# Nanobody variants against a Flavobacteriales cupin protein

The target is the (S)-ureidoglycine aminohydrolase cupin domain-containing protein from Flavobacteriales.

Target sequence: MEVIKLSYPENDCYLKYIIQKQEKGIAVDCGSVVLKKGQKLDFKTLDSHEISYLISGKLKVFTKDGNEKIMNAGDLIYLNKDEIRKTETLEKSEILFFLFKED

Starting nanobody, numbered sequentially along the chain: QLQLVESGGGLVQPGGSLRLSCEASGFSVSIYAMYWYRQAPGKQRELVAFITRFMGDAYADSVKGRFTISRDNAKNTVYLQMNSLRPEDTAIYYCVTFDTRSDTPPYYWGKGTPVTVSS

Predicted starting complex, target first:
């Protein structure tokens, strides 16, 4: 059992890994993201499932079929493996993410 | 003993190409996030690109479309293909990873490989 303090990326990198575990039958990544107002993340397929928690800020999330959703602080998003989304950052945002896959 | 050894730097003319390599030991590049940073003389270090096991690759705006990060898991090596090089790409390029074996996990940096773009 480990207790790890949440930390955020420093300098110019927008993403920081905090936990990377590879154990019998389970692979888990956990980390943090800081996005500046106006920053965009393009559509990208993940090779894992994702849960992301918006700690602070505001995001606009776009699905492949053109739907838009707003994420406010306190919101979660869940993505199945191979789902994609695009993100636009409406306010400076801090995100905690979890990626996981049965291996 | 975690090690990162960069190679492939050199002198190249504007518009040319170079491929940088980062051979890792002591951990697997297929699992841990791998980064390329650069530092020009008198400037701060800046992110160039990174690759992660689940999220793939990402790039700084200044190099997007010209540089490609990739990995070869069998050789435990990460590459930075640099195309359409410009004088402002002149810098020492560093391979970087996150060391998760400590209570205060630091980024581990390689020694760097210099790249000079000039006519």
């Amino acid at each position: 059992m480990e207790v790890i303090k949440l930390s955020y990326p420093e300098n110019d990198c927008y993403l920081k890994y905090i936990i990377q575990k590879q154990e019998k039958g389970i692979a888990v990544d956990c980390g943090s993201v800081v996005l500046k107002k106006g920053q965009k993340l393009d559509f990208k397929t993940l090779d894992s499932h994702e849960i992301s928690y918006l700690i602070s800020g505001k995001l606009k999330v776009f699905t492949k079929d053109g739907n838009e959703k707003i994420m406010n602080a306190g919101d979660l998003i869940y993505l199945n493996k191979d789902e994609i989304r695009k993100t636009e950052t409406l306010e400076k945002s801090e995100i905690l993410f979890f990626l996981f896959k049965e291996d | 003993q975690l090690q990162l050894v960069e190679s492939g730097g050199g002198l190249v003319q504007p518009g040319g190409s170079l491929r940088l390599s980062c051979e890792a030991s002591g951990f697997s590049v297929s699992i841990y996030a791998m980064y390329w940073y650069r530092q020009a003389p008198g400037k701060q270090r800046e992110l160039v690109a990174f690759i992660t096991r689940f999220m793939g690759d990402a790039y700084a705006d200044s190099v997007k479309g010209r540089f490609t990060i990739s990995r070869d898991n069998a050789k435990n090596t990460v590459y930075l293909q640099m195309n359409s090089l410009r004088p402002e790409d002149t810098a020492i390029y560093y391979c970087v990873t996150f060391d998760t074996r400590s209570d205060t996990p630091p980024y581990y940096w390689g020694k760097g490989t210099p790249v000079t773009v000039s006519s």

All structures and binding outcomes here come from computation, not from measurement.

## 1. T52R and F54S

If T52R and F54S are the only differences from the starting nanobody, does binding stay the same?

Prediction: No, it decreases.

In the binder's CDR2 loop, T52 rests against target Y17. Binder F54 lies among target A27, D29, S48, L99 and K101, and its backbone hydrogen bonds to that of target D47. The variant cannot be placed reliably on the target. Crowding by arginine, loss of the ring or both may be responsible. The starting nanobody remains the parent sequence, the best design so far and the basis for the next variant.

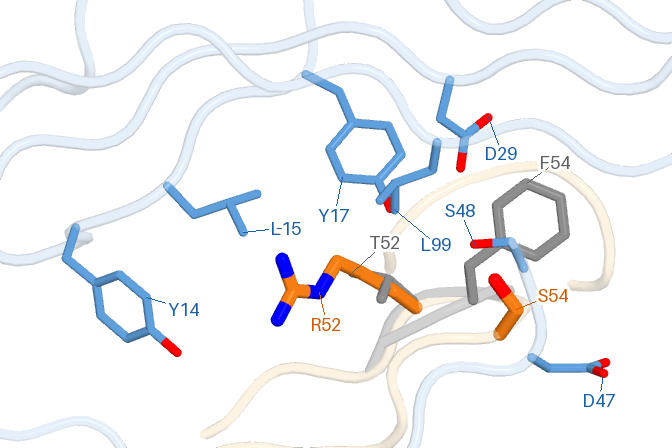
T52R and F54S laid onto the parent's pose near target Y17, D29 and L99, with old side chains gray, new ones orange and target residues blue. Here and below, any dashes link polar atoms that lie close in one sampled model; the text goes by what most predictions agree on, which may be fewer bonds.

## 2. P106L

What is the expected binding outcome of P106L relative to the parent sequence?

Prediction: Likely comparable.

Neither proline nor leucine at this CDR3 position makes lasting contact with the target, which probably explains the tolerance. The change is not kept.

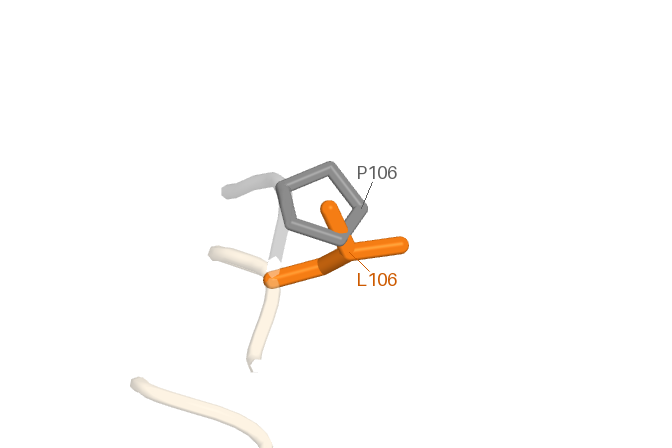
P106L, with no target residue near enough to be drawn.

## 3. F50M and F54Q

Claim: the variant with F50M and F54Q binds better than the parent sequence. Agree or disagree?

Prediction: Disagree; it binds worse.

Binder F50 normally sits against target Y14 and L15. This variant removes its ring along with that of F54, and its binding position is uncertain. Flexible side chains may replace flat, rigid ones poorly, but this pair does not separate the two effects.

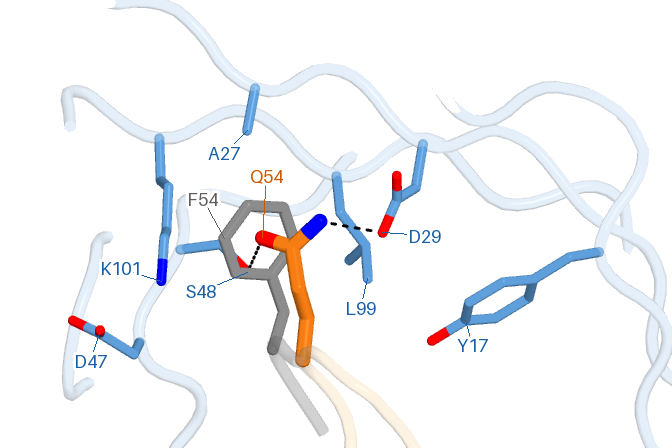
F54Q beside target A27, D29, S48, L99 and K101.

## 4. M55R and D57T

Weaker or stronger: the binder with M55R and D57T?

Prediction: Weaker.

Binder M55, in CDR2, nestles among target L15, Y17, L46, F97 and L99, while binder D57 forms a salt bridge with target K44. No dependable model of the new complex emerges. Arginine would bring charge into a largely nonpolar patch and threonine cannot form the salt bridge, so either change could hurt.

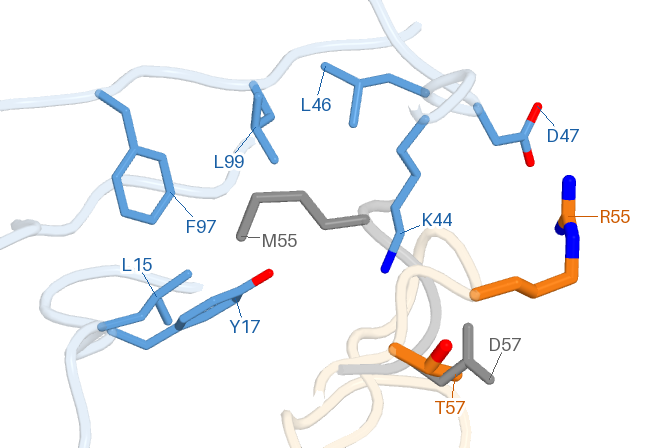
M55R and D57T laid onto the parent's pose near target L15, K44, L46 and F97.

## 5. F54Y

With F54Y as the only difference from the parent sequence, does binding remain the same?

Prediction: No, it falls.

Tyrosine adds just a hydroxyl to the ring, yet the binder no longer has a well-defined placement. The space around target A27, D29 and L99 may be too tight for that group, or may bury it without a suitable hydrogen-bond partner.

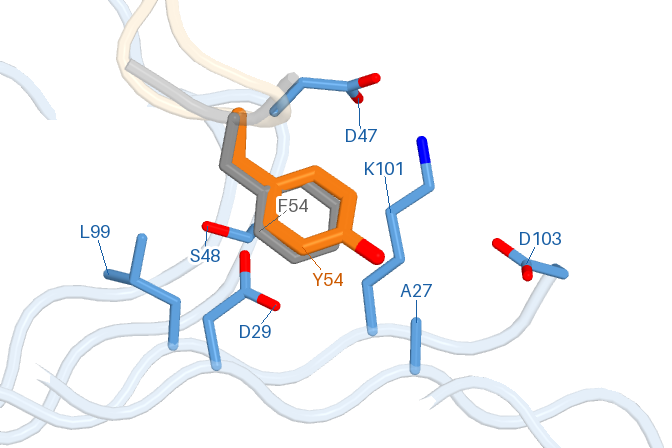
F54Y among target A27, D29, D47, L99 and K101.

## 6. F54Q

How is F54Q alone expected to affect binding?

Prediction: Binding is likely impaired relative to the parent sequence.

Even with binder F50 intact, glutamine at 54 leaves the complex unresolved. This change is therefore enough to cause a loss without F50M. A flexible polar amide presumably cannot reproduce the phenyl ring's fit against the target's strands.

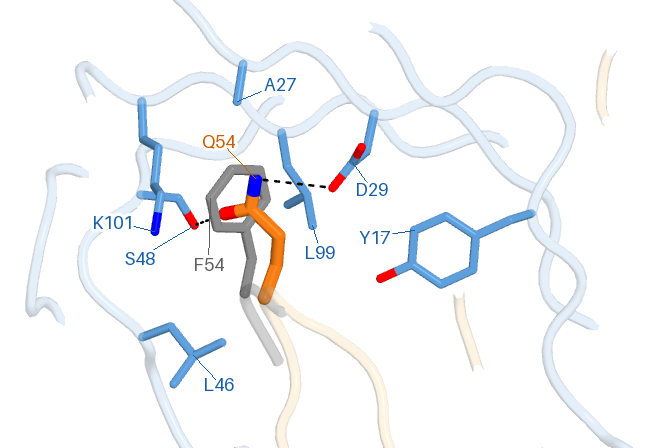
F54Q near target Y17, A27, D29, L46 and L99.

## 7. F54S and F98D

Claim: F54S with F98D makes a better binder than the parent sequence. Agree or disagree?

Prediction: Disagree; it makes a worse one.

Serine removes most of the side chain at 54. In CDR3, aspartate replaces a ring that leans on target Y17 and I18. The new contacts cannot be established. The earlier changes at 54 make serine the likelier cause, so this result says little about F98D itself.

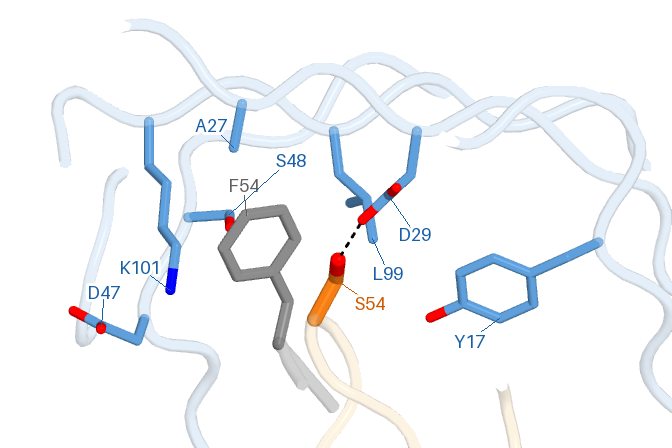
F54S with target Y17, A27, D29, S48 and L99.

## 8. A33L and R53K

Is the binder weaker or stronger with A33L and R53K?

Prediction: Weaker.

Binder A33, in CDR1, lies against target Y17. Binder R53 hydrogen bonds to target Q22 and the backbones of K21 and V28, and pairs with the charge of target D29. Lysine keeps the positive charge but lacks arginine's broad array of hydrogen-bond donors, while leucine may be too large for position 33. Without a trustworthy structure, both explanations remain tentative.

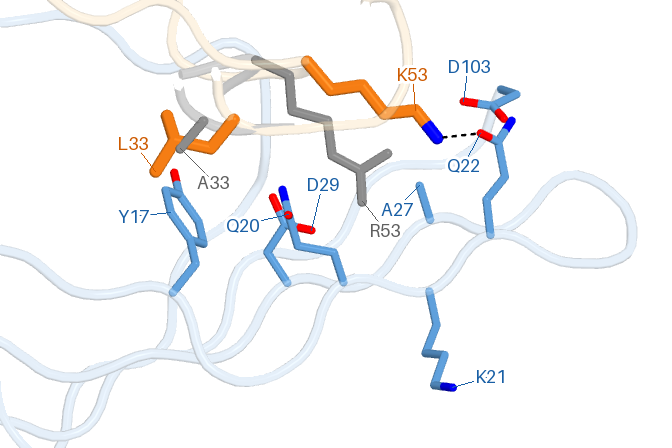
A33L and R53K near target Y17, Q20, K21, Q22 and D29.

## 9. A33Q

If A33Q is the sole change, is binding unaffected?

Prediction: No, it decreases.

Alanine offers target Y17 only a methyl group. With glutamine there, the binder finds no convincing arrangement on the target. Leucine and glutamine differ in polarity but are both larger than alanine, which suggests that space is limited, although only glutamine is tested alone.

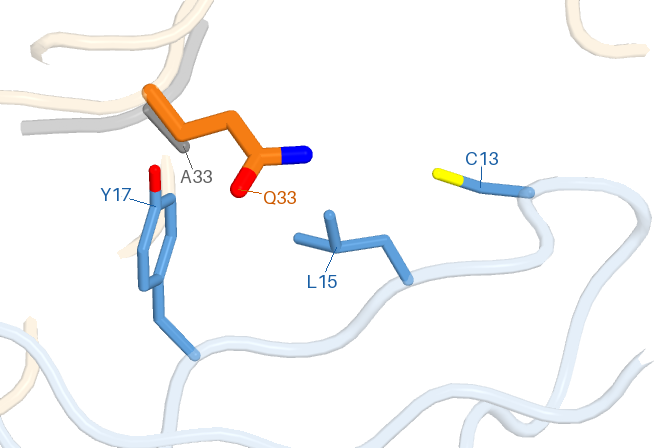
A33Q beside target C13, L15 and Y17.

## 10. M55G and A58N

What binding outcome is expected from M55G with A58N?

Prediction: Likely poorer binding than the parent sequence.

Glycine removes the side chain that fills the patch around target L15, L46 and F97, and it may loosen CDR2. Binder A58 only grazes target Y14 and K44, so it has less contact to lose. The emptied patch is a plausible cause, but the changes come together and the variant's placement is unclear.

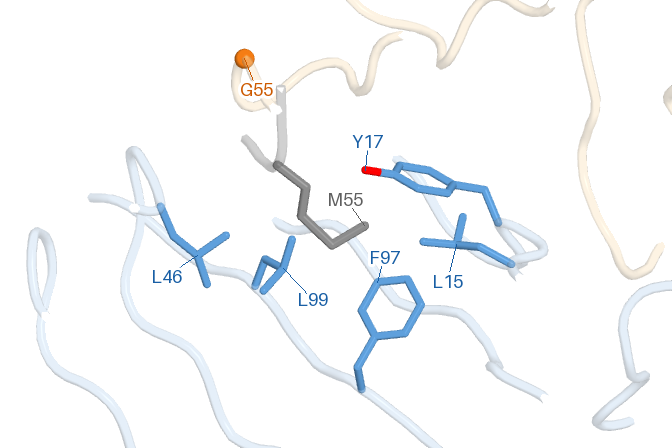
M55G laid onto the parent's pose among target L15, Y17, L46, F97 and L99.

## 11. R53Y and F54W

Claim: the variant with R53Y and F54W outperforms the parent sequence. Agree or disagree?

Prediction: Disagree; it binds less well.

Tyrosine at 53 gives up the salt bridge to target D29, and tryptophan puts a larger ring system where even tyrosine is disfavored. The modelled complex is too uncertain to show whether lost polar contacts or added bulk matters more.

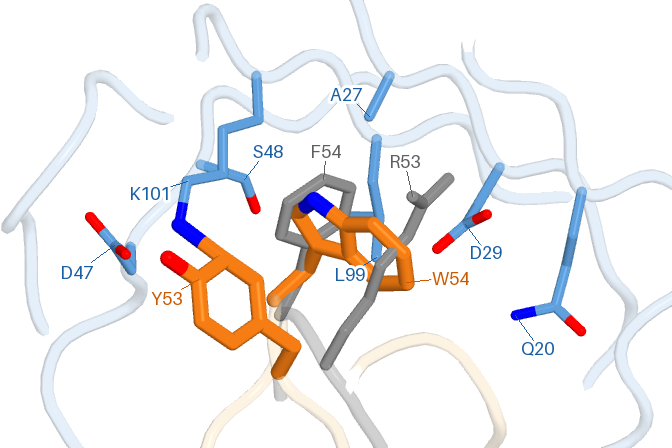
R53Y and F54W near target Q20, A27, D29, L99 and K101.

## 12. Y32T

Weaker or stronger: the binder with Y32T?

Prediction: Neither; it is about the same.

Binder Y32, in CDR1, rests on target Q20, whereas threonine only brushes it. That packing apparently contributes little, a reminder that not every visible contact is an important one. The parent sequence is still the starting nanobody.

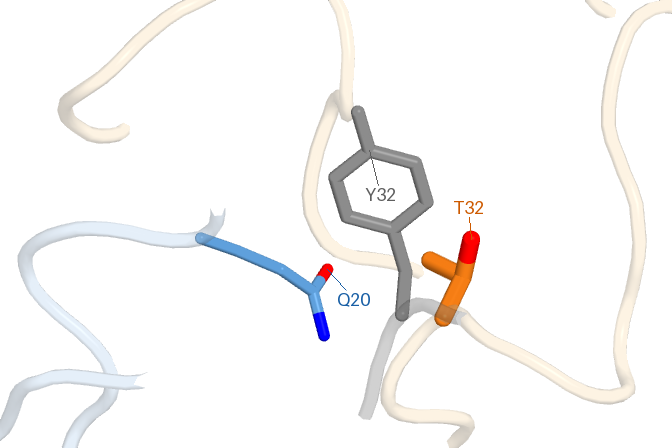
Y32T next to target Q20.

## 13. M55Y and A58D

If M55Y and A58D are the only differences from the parent sequence, does binding stay the same?

Prediction: No, it increases.

Binder Y55 retains methionine's contacts with target L15, L46, F97 and L99 and adds a hydrogen bond to target E50, though contacts with Y17 and K44 lapse. Where alanine hardly reaches the target, binder D58 hydrogen bonds to Y14 and forms a salt bridge with K44. Elsewhere, binder F50 gains contact with target C13, and binder F98 leaves target Y17 and I18.

The gain may come from keeping the nonpolar patch filled while adding polar partners, but neither change can be credited alone. Both enter the parent sequence.

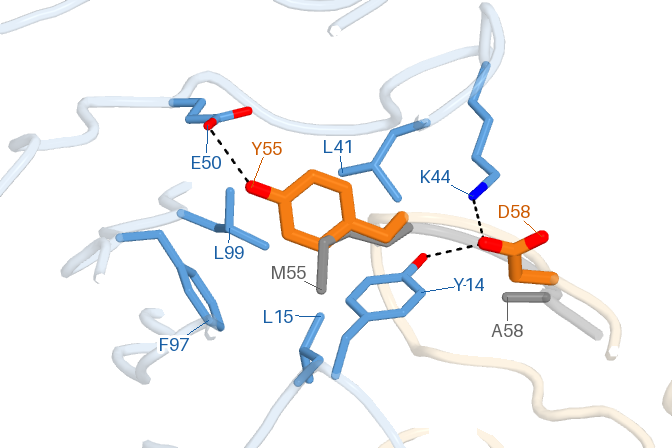
M55Y and A58D with target Y14, L15, K44, E50, F97 and L99.

## 14. F98D and D103G

What is the expected outcome of binder changes F98D and D103G relative to the new parent sequence?

Prediction: Binding is likely improved.

Binder F98 now only skims target N11, and its replacement just reaches target Y17. Position 103, also in CDR3, has no persistent contact before or after. Binder Y55 gains contact with target K44 but loses F97 and E50, including the hydrogen bond. These contacts do not explain the improvement. Both changes are carried forward.

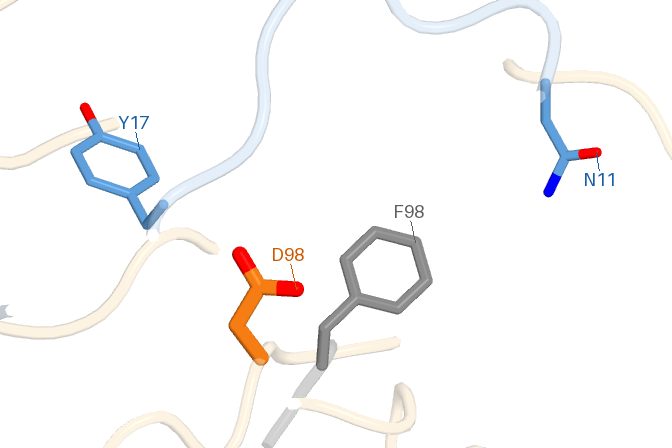
F98D near target N11 and Y17.

## 15. F54D

Claim: the F54D variant is a better binder than the parent sequence. Agree or disagree?

Prediction: Disagree; it binds far worse.

In the parent sequence, F54 still fits among target A27, D29, D47, S48, L99 and K101. With aspartate, no credible bound arrangement is found. Besides losing the ring, the change would place a negative charge near target D29 and D47, probably adding repulsion.

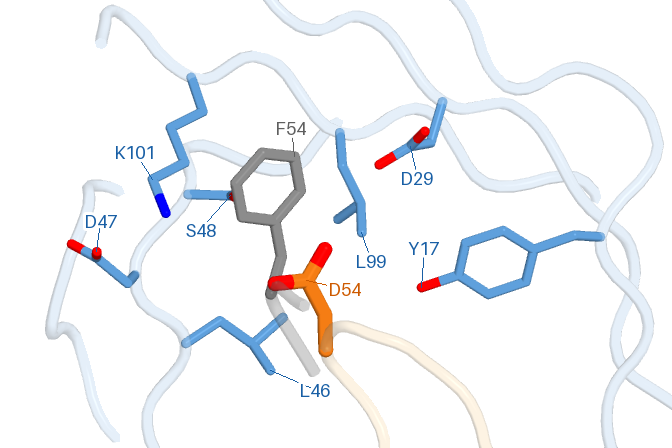
F54D among target D29, D47, S48, L99 and K101.

## 16. F54S

Is the binder weaker or stronger with F54S alone?

Prediction: Much weaker.

Serine hydrogen bonds to target D29 and touches L99, but the ring's other contacts and the backbone bond to target D47 disappear. Binder T52 gains a hydrogen bond to target Y17, and binder Y55 trades target K44 for L99. Binder Y32 loses target Q20, and framework L47 loses its backbone bond to target D12. The new hydrogen bonds seem a poor exchange for a well-fitted ring.

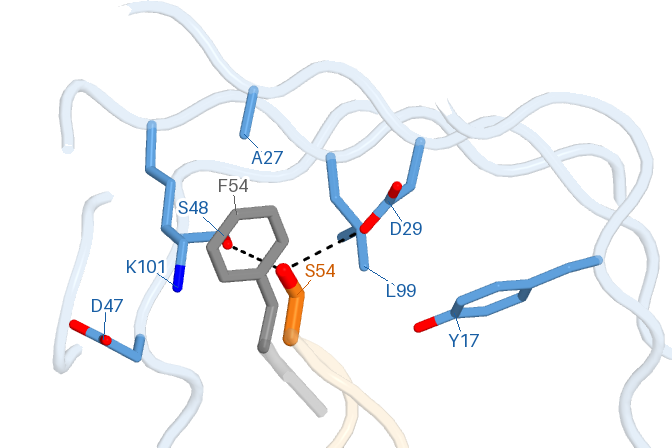
F54S beside target A27, D29, D47 and L99.

## 17. Y35F and Y55T

With only Y35F and Y55T changed, does binding remain the same?

Prediction: No, it drops sharply.

Binder position 35 touches target C13 with either ring. Binder Y55 hydrogen bonds to target Y14 and lies against Y14, L15, K44 and L46, but threonine keeps only L46. New hydrogen bonds from binder T52 and D98 to target Y17 do not make up the difference. The contacts point to the smaller side chain at 55, although Y35F may contribute.

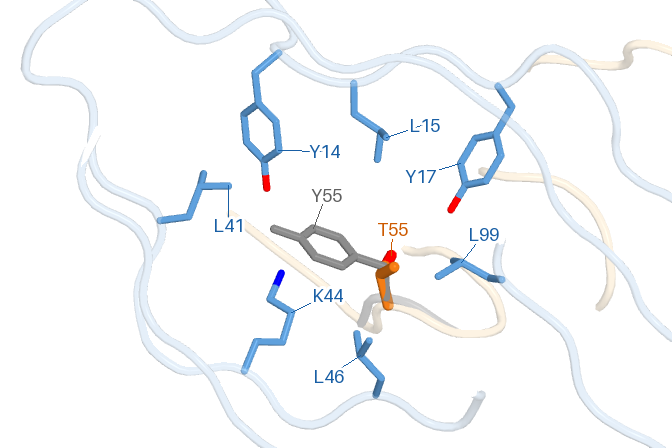
Y55T with target Y14, L15, K44 and L46.

## 18. F54S and G103P

How are F54S and G103P together expected to affect binding?

Prediction: Binding is likely to be severely impaired.

The ring at 54 is removed again, while proline replaces a glycine with no stable target contact. The variant's position on the target is uncertain. F54S alone causes a large loss in this same parent sequence, so there is no need to blame proline, though it provides no rescue.

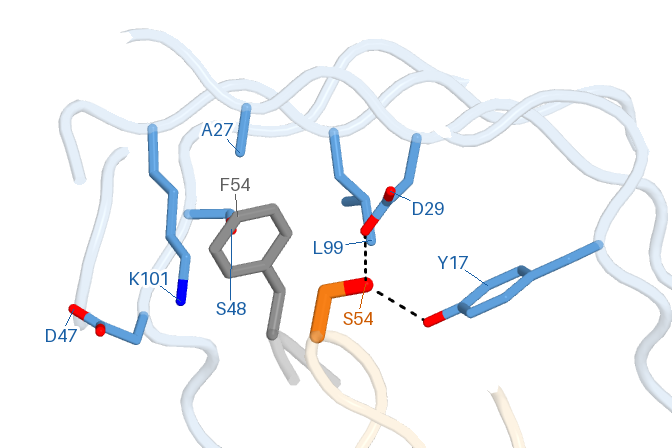
F54S near target A27, D29, S48, L99 and K101.

## 19. T52S

Claim: the T52S variant binds better than the parent sequence. Agree or disagree?

Prediction: Agree, it binds better.

Serine preserves threonine's packing against target Y17 and adds a hydrogen bond to it, while binder Y35 loses contact with target C13. Removing the methyl group may let the hydroxyl turn more easily toward its partner. The change is kept.

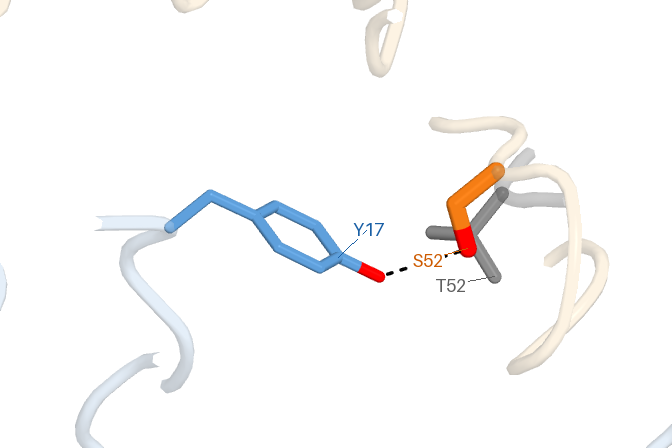
T52S next to target Y17.

## What this target wants from a binder

Variant 19 is the best overall. It carries T52S, M55Y, A58D, F98D and D103G, has a confidently modelled interface, and is predicted to bind far better than the starting nanobody.

Final sequence: QLQLVESGGGLVQPGGSLRLSCEASGFSVSIYAMYWYRQAPGKQRELVAFISRFYGDDYADSVKGRFTISRDNAKNTVYLQMNSLRPEDTAIYYCVTDDTRSGTPPYYWGKGTPVTVSS

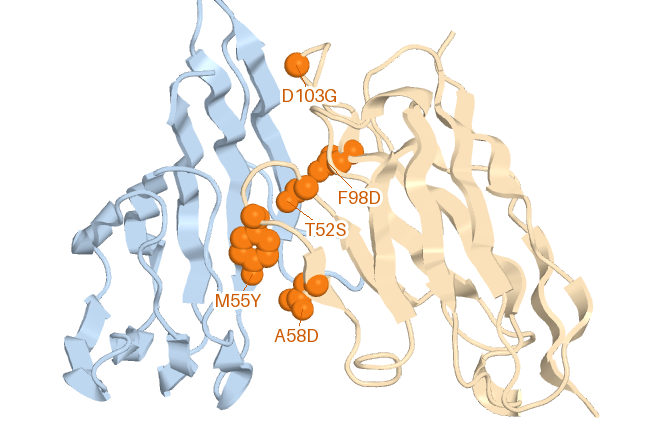
The final complex, with the target pale blue, the binder pale orange and side chains that differ from the start as orange spheres.

The predictions favor an interface built around CDR2. The clearest preference is phenylalanine at binder position 54, against target A27, D29, L99 and their neighbors. Serine is preferred over threonine at 52, where it hydrogen bonds to target Y17. Evidence from paired changes supports arginine at 53 facing target D29, a large side chain such as tyrosine at 55 covering target L15 and L46, and aspartates at 57 and 58 near target K44 and Y14.

Outside CDR2, the predictions favor a small residue at binder position 33. In the final model, binder D98 hydrogen bonds to the backbone of target Y17, and binder T100 to target Q20, although their individual contributions are untested. Positions 32 and 106 tolerate the changes tried.

The main things to avoid are replacing F54, even with another aromatic residue, and adding bulk at 33. Shrinking position 55 or giving it a positive charge also looks unfavorable. Added hydrogen bonds accompany better predicted binding when the packing at 54 and 55 is preserved, and they do not compensate when it is lost.